Biochemist: A loop phenylalanine stands out on our target, a C2H2-type domain-containing protein, because the starting minibinder's first and second helices both lean on it.

The target sequence is: MLTIDCKDVLSIKNELLVYVADKVAAIPTLKQHQFTLSTFDDDDIIDADLVISAIKEYLDSIDEGKNFAVISNDRKINITSISGRVIERESVEQSEMFTCTHCGFVTRYQVELNVHMRIHYL

The starting binder is: SKEIKKIFKIKVRAFAIRFALSNNETVKSALKEFIKAAKAIISKDDDDDEKIEKEIEKYEIKFLKIVEKVEKEKKENQ

The predicted pose of the binder on its target:
Amino acid sequence: MLTIDCKDVLSIKNELLVYVADKVAAIPTLKQHQFTLSTFDDDDIIDADLVISAIKEYLDSIDEGKNFAVISNDRKINITSISGRVIERESVEQSEMFTCTHCGFVTRYQVELNVHMRIHYL
Amino acid sequence: SKEIKKIFKIKVRAFAIRFALSNNETVKSALKEFIKAAKAIISKDDDDDEKIEKEIEKYEIKFLKIVEKVEKEKKENQ
């Protein structure tokens, strides 16, 4: 099990969970200020370096990669603001919604729609 | 077979991702039980693809009925 501490990036915690869990093929569990990644086989250990890479990829995709340090220690990954940068997101009531054209599933997260769409190709 | 188990790992993981974002404790608990059941079925040394599919789908349907009930109650309280 690997823990990702999102205290400095709370506004994107949900987006990170979706992107990272899908990228590293892990089962996520959401918590208030963090999320955890686990596997189907308890003997499989999630590579922290792969998770760090996935987090950095996502941060780079939103032009925030230079503003946050991503460091692991003892099965915990911390995402720390270097410059005091705070990522802002719209409230749920004001956010854009994304709809699956195949089944009508609706989400406020583009990354969640992308993961959902893979189910239609199974 | 290994192929059918791989497919179900993908599906279960997608459900885990989708419903990990739920704020409802009943949905969270039901998701945990679904994942636990799916892990047990996938880890079995069983090559019967139809049996694996039926067993996982049984728990998937059980989970989705709980989600539907919670969503229906949420609409009634709006």
């Amino acid at each position: 099990m690997l823990t990702i501490d999102c205290k400095d990036v709370l506004s994107i915690k949900n987006e990170l969970l979706v992107y990272v869990a899908d990228k590293v093929a892990a089962i996520p569990t959401l918590k208030q200020h963090q999320f955890t990644l686990s596997t189907f086989d308890d003997d499989d250990i999630i590579d922290a370096d792969l998770v760090i890479s996935a987090i950095k990829e996502y941060l780079d995709s939103i032009d925030e990669g230079k503003n946050f340090a991503v460091i692991s220690n003892d099965r915990k990954i911390n995402i720390t603001s270097i410059s005091g940068r705070v990522i802002e997101r719209e409230s749920v009531e004001q956010s854009e919604m994304f709809t699956c054209t195949h089944c009508g599933f609706v989400t406020r997260y583009q990354v969640e729609l992308n993961v959902h769409m893979r189910i239609h190709y199974l | 077979s290994k192929e059918i188990k791989k497919i179900f790992k993908i599906k279960v993981r997608a459900f885990a991702i989708r419903f990990a974002l739920s704020n409802n404790e009943t949905v969270k608990s039901a998701l945990k039980e679904f994942i636990k059941a799916a892990k047990a079925i996938i880890s079995k040394d069983d090559d019967d693809d139809e049996k694996i599919e039926k067993e996982i789908e049984k728990y998937e349907i059980k989970f989705l009925k709980i989600v539907e009930k919670v969503e229906k109650e949420k609409k009634e309280n709006q």

Structural biologist: That is target F40, met by binder K9, V12, K39 and I42. The binder's first helix also reaches a largely hydrophobic surface including target V18, P28, V115 and I119. All structures here are predicted, and each mutation's effect is inferred from those computations rather than measured.

Biochemist: Does the first step, K9->M, I17->F and R18->G, improve binding?

Structural biologist: No, predicted binding is far worse. In the starting binder, K9 rests on target F40, R18 on target F105, and I17 nestles among target V18, A21, D22, P28 and V115. The variant has no reliable placement. Phenylalanine may crowd that niche and glycine may loosen the helix, but their effects can't be separated.

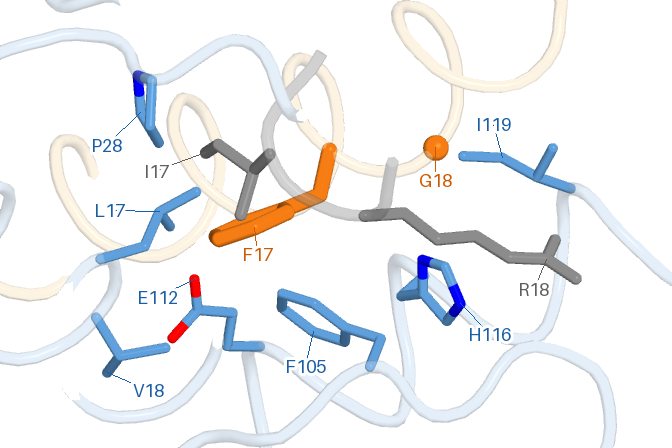
Binder I17->F and R18->G, with old side chains gray, new ones orange, and target residues including V18, P28 and F105 blue. Only one of the repeated predictions is pictured each time, with dashes for its possible hydrogen bonds; the text follows the consensus of the predictions, so the two can differ.

Biochemist: Would the F15->I and K75->R variant bind more weakly than the start, or more strongly?

Structural biologist: More strongly, the prediction says, so it becomes the working design. Binder position 15 in the first helix and 75 in the third have no consistent target contact before or after, so contacts don't explain the gain.

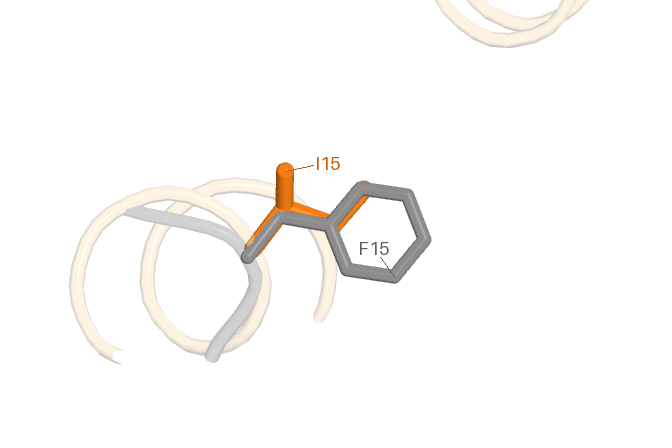
Binder F15->I, with no target residue near enough to draw.

Biochemist: Tell me plainly whether V12->L, A14->T and I42->V help or harm.

Structural biologist: They harm predicted binding and are dropped. Binder position 12 still meets target F40, and 14 still meets target I119, but the shorter valine at 42 no longer reaches F40. That loss may matter, as may threonine's modest liking for helices.

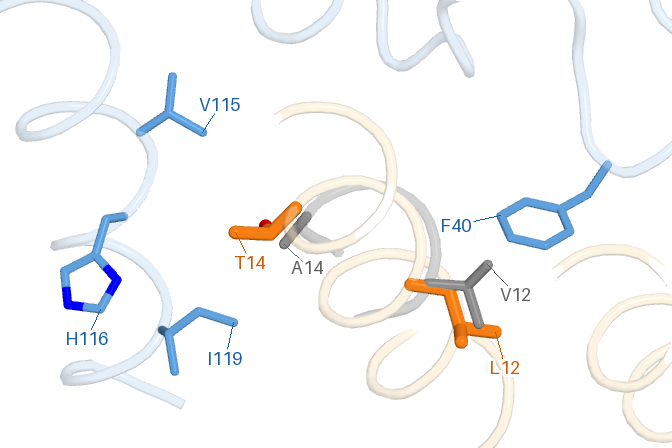
Binder A14->T and V12->L, with target F40, V115, H116 and I119.

Biochemist: Do I17->W, R18->Y and I42->L improve binding?

Structural biologist: No, they are predicted to make it much worse. Binder I17's niche, R18's contact with target F105 and I42's with target F40 give way to an uncertain arrangement. Tryptophan may be too large for the niche, though it isn't tested alone.

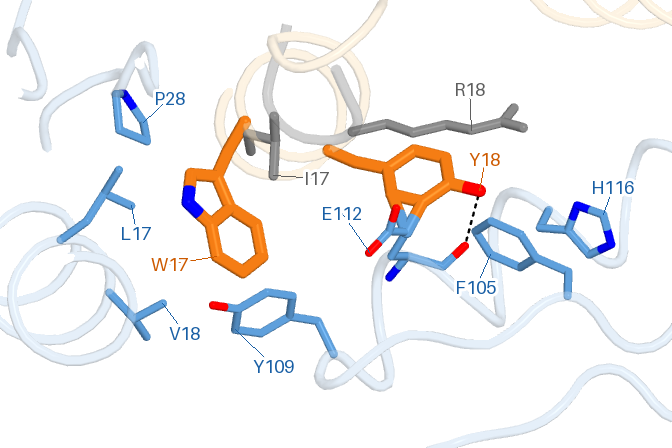
Binder I17->W and R18->Y, with target residues including V18, P28 and F105.

Biochemist: Would A16->V, L21->H and I35->W make binding weaker or stronger?

Structural biologist: Far weaker, in the prediction. Beforehand, binder A16 just grazes target I27 and P28, I35 in the second helix lies against target I27, and loop residue L21 meets target N14 and Y109. Afterwards no dependable complex emerges. Extra bulk around target I27 is one possible cause.

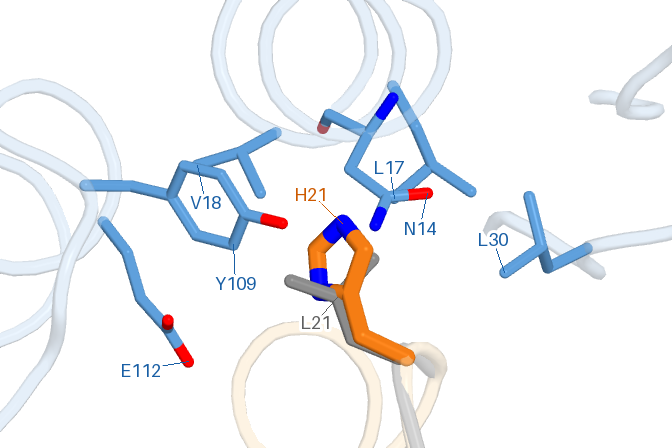
Binder L21->H laid onto the earlier design's pose, with target residues including N14, Y109 and E112.

Biochemist: Do A16->G and L21->F help or harm?

Structural biologist: They harm modelled binding greatly. Binder G16 loses the light touch on target I27 and P28, while F21 keeps target N14 and trades Y109 for L17 and V18. Those new hydrophobic contacts aren't enough; perhaps glycine destabilizes the helix, or the ring fits awkwardly.

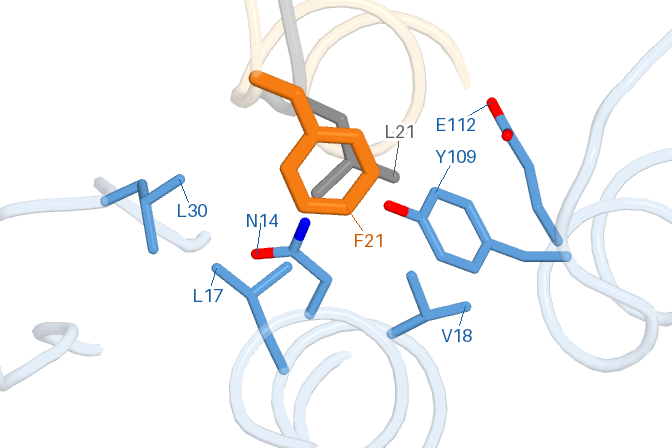
Binder L21->F, with target residues including N14, L17, V18 and Y109.

Biochemist: Does V12->E with R13->W improve binding?

Structural biologist: No, computed binding is far worse. Binder V12 normally sits against target F40, and R13 against target A25 and A26, but the variant can't be placed with confidence. A carboxylate plausibly suits the phenyl ring poorly, and rigid tryptophan may not fit where flexible arginine does.

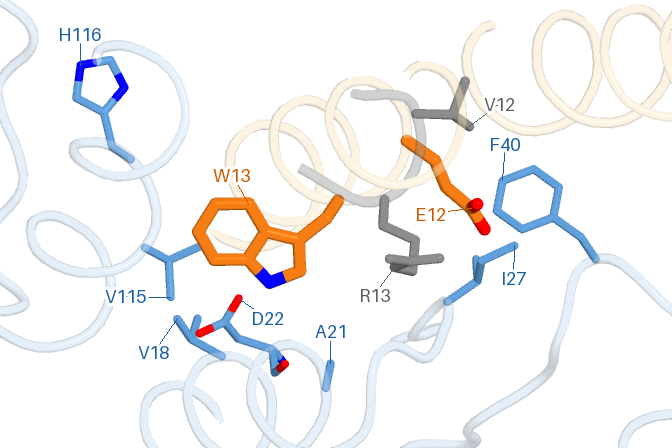
Binder R13->W and V12->E laid onto the earlier design's pose, with target residues including D22, I27 and F40.

Biochemist: Would the K9->R and K39->F variant bind more weakly or more strongly?

Structural biologist: Much more weakly, by prediction. Both binder lysines lie against target F40, and K39 also hydrogen-bonds to the backbone of target T39. A phenylalanine side chain can't make such a bond, which may contribute, but the new geometry is too uncertain to read.

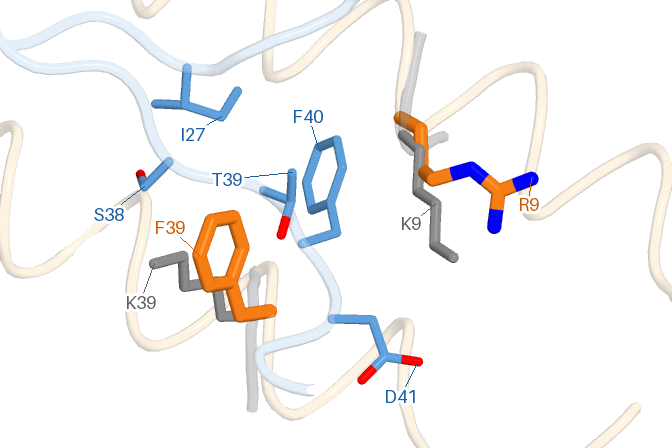
Binder K39->F and K9->R, with target residues including T39, F40 and D41.

Biochemist: Plainly, do R13->M, A14->M and I17->M help or harm?

Structural biologist: They do severe harm to predicted binding. These first-helix positions ordinarily cover target A25 and A26, I119, and the niche around P28. With the methionines, no convincing binding mode appears. Hydrophobicity alone seems insufficient, though I can't single out a mutation.

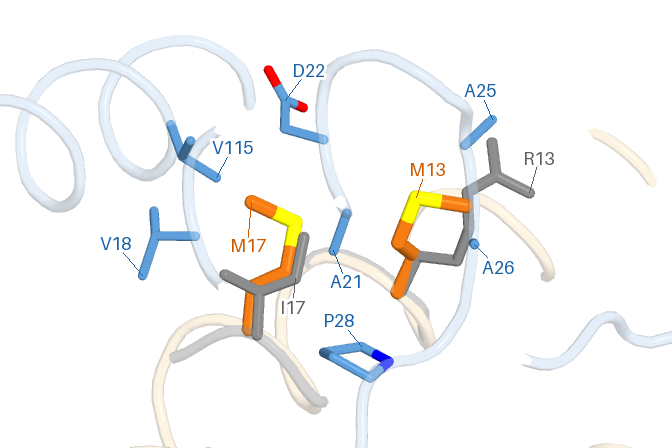
Binder I17->M and R13->M laid onto the earlier design's pose, with target residues including A25, A26, P28 and V115.

Biochemist: Do A14->L, L21->T and K58->S improve binding?

Structural biologist: Yes, predicted binding improves, and all three join the working design. Where binder A14 reaches only target I119, leucine also reaches R118 and L122. Binder T21 keeps target N14, exchanges Y109 for L30, and hydrogen-bonds to target E112. Binder position 58, in the third helix, stays off the interface. Fuller hydrophobic packing and a small polar loop residue could both contribute, even though binder R13 now sits near the similarly positive target R118.

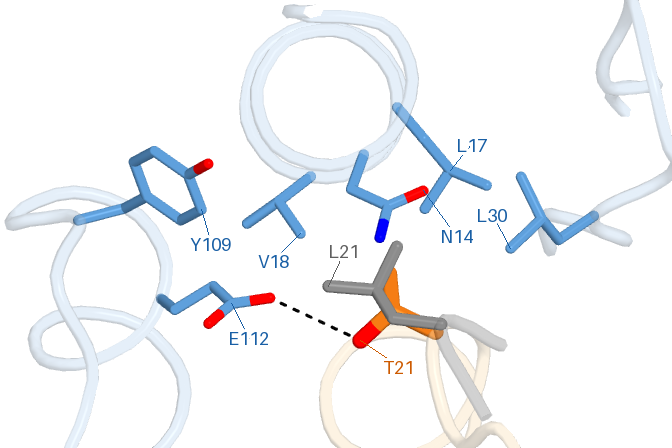
Binder L21->T, with target residues including N14, L30, Y109 and E112.

Biochemist: Would L14->D with R18->W bind more weakly than this working design, or more strongly?

Structural biologist: Far more weakly, as modelled. Binder D14 gives up leucine's packing and lies near target D22, where the negative charges probably repel. In the working design, binder R18 touches target F105, H116 and I119 and hydrogen-bonds to H116; tryptophan meets only target V111. The binder also shifts, taking its K11 off target L122 and its R13 away from target R118.

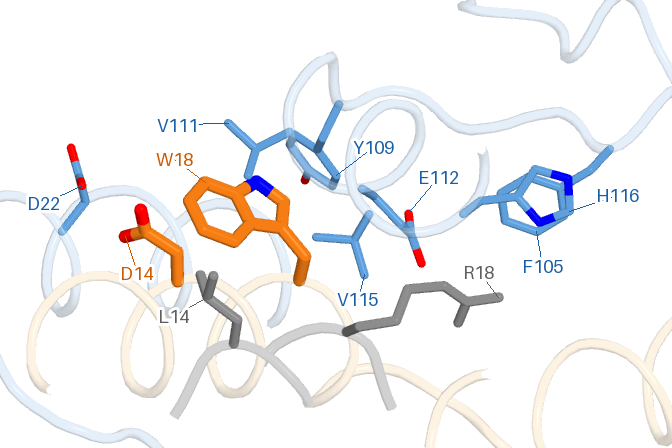
Binder R18->W and L14->D, with target residues including D22, F105, V111 and H116.

Biochemist: Tell me whether L14->M and R18->N help or harm.

Structural biologist: They harm computed binding. Binder N18 retains arginine's partners, including the hydrogen bond to target H116. Binder M14 keeps target R118 and L122 but swaps I119 for V115. With so much preserved, the contacts offer no clear explanation.

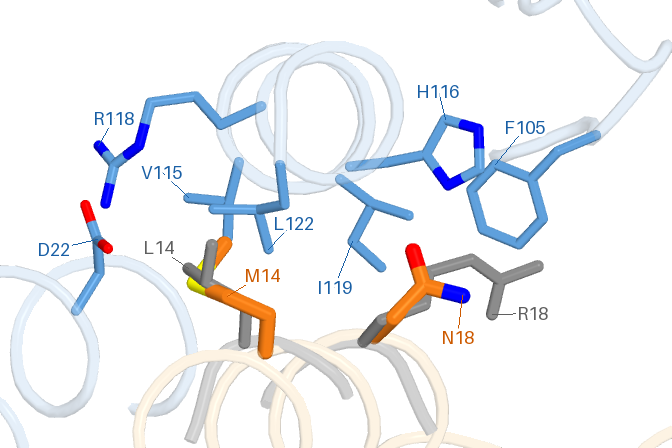
Binder L14->M and R18->N, with target residues including V115, H116, I119 and L122.

Biochemist: Do R18->V and A20->V improve binding?

Structural biologist: No, it is expected to be much worse. Binder V18 keeps target F105 and H116 and trades I119 for V115, but loses the hydrogen bond. Binder position 20 spreads from target L17 onto P28, T29 and L30 too, and binder L14 picks up target V115. The missing bond may matter, or the added contacts may reflect crowding.

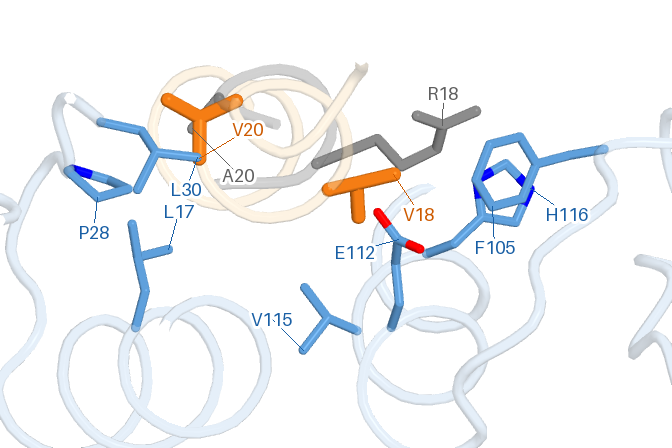
Binder R18->V and A20->V, with target residues including L17, P28, F105 and H116.

Biochemist: Would K9->M with A20->Q bind more weakly or more strongly?

Structural biologist: Far more weakly, according to the prediction. Binder K9 rests on target F40 and A20 on target L17 beforehand, while the variant has no trustworthy placement. Position 20 may have little room, but K9->M also appears in an earlier losing step, so either could be responsible.

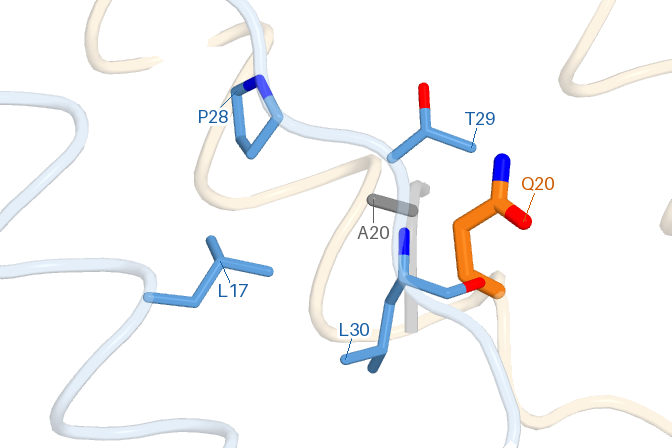
Binder A20->Q, with target L17, P28, T29 and L30.

Biochemist: Do L14->F and R18->E help or harm?

Structural biologist: They harm predicted binding badly. Binder F14 holds target I119 and L122 but loses R118. Binder E18 keeps only target F105, giving up I119 and both the packing and hydrogen bond with H116. A poorer grip on that target helix is a reasonable inference.

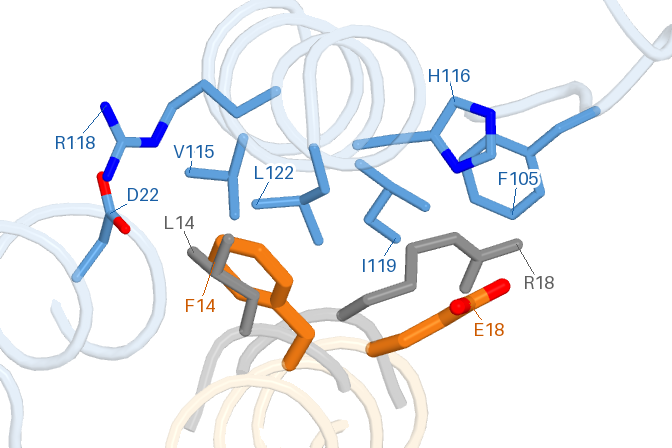
Binder L14->F and R18->E, with target residues including F105, H116, R118 and I119.

Biochemist: Do I4->M and I10->K improve binding?

Structural biologist: Yes, in the prediction, and both are kept. In the working design, neither of these first-helix isoleucines touches the target consistently. Binder M4 doesn't either, while K10 lies against target L122, as I10 does in the starting design. It also approaches the positive target R118, which should be unfavorable, so the contacts explain the gain only partly.

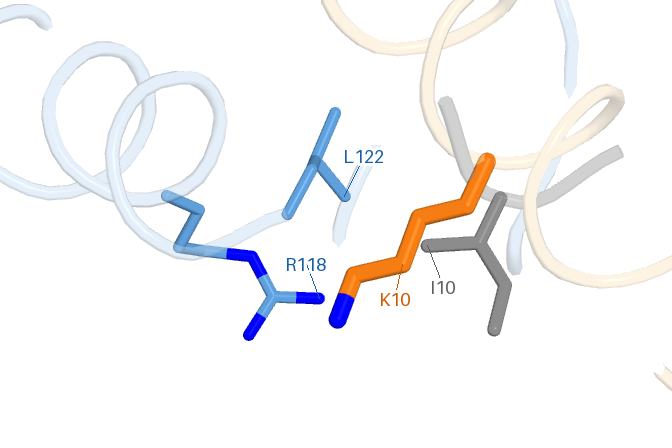
Binder I10->K, with target R118 and L122.

Biochemist: Which design comes out best overall?

Structural biologist: This one, carrying I4->M, I10->K, A14->L, F15->I, L21->T, K58->S and K75->R. Its predicted binding is far better than the start's, and its interface is modelled with confidence.

Its sequence is: SKEMKKIFKKKVRLIAIRFATSNNETVKSALKEFIKAAKAIISKDDDDDEKIEKEIESYEIKFLKIVEKVEKEKRENQ

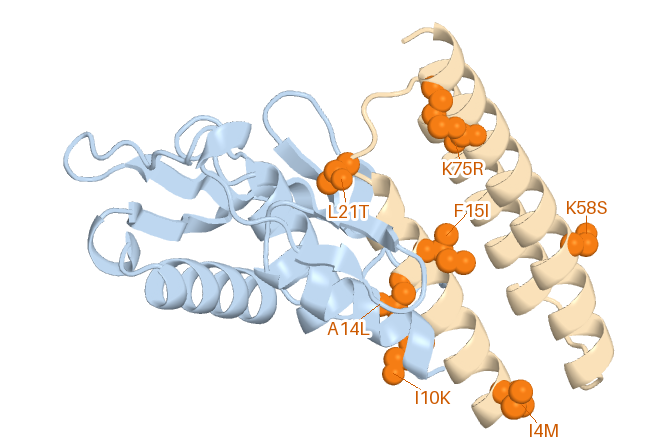
The whole final complex, with the target pale blue, the binder pale orange and side chains that differ from the start as orange spheres.

Biochemist: So what does this target want from a binder?

Structural biologist: The predictions favor an aliphatic center on the first helix: binder I17 in the niche by target V18, P28 and V115, and binder L14 against target R118, I119 and L122. Alongside, they favor long arginines, binder R13 over target A25 and A26 and binder R18 on target F105. Small residues suit binder positions 16 and 20, and threonine suits 21, beside target N14 and L30. The hydrogen bonds to target H116 and E112 don't appear in the final model, so I wouldn't treat them as requirements.

Around target F40, the predictions favor keeping binder V12, I42 and the long chains of K9 and K39, with K39 bonded to the target backbone and binder I35 on target I27. They disfavor variants with aromatics at binder positions 13, 14, 17, 18, 21, 35 or 39, acids at 12, 14 or 18, glycine in the first helix, or extra bulk at 20. Since every step combines mutations, each preference for a single position remains an inference.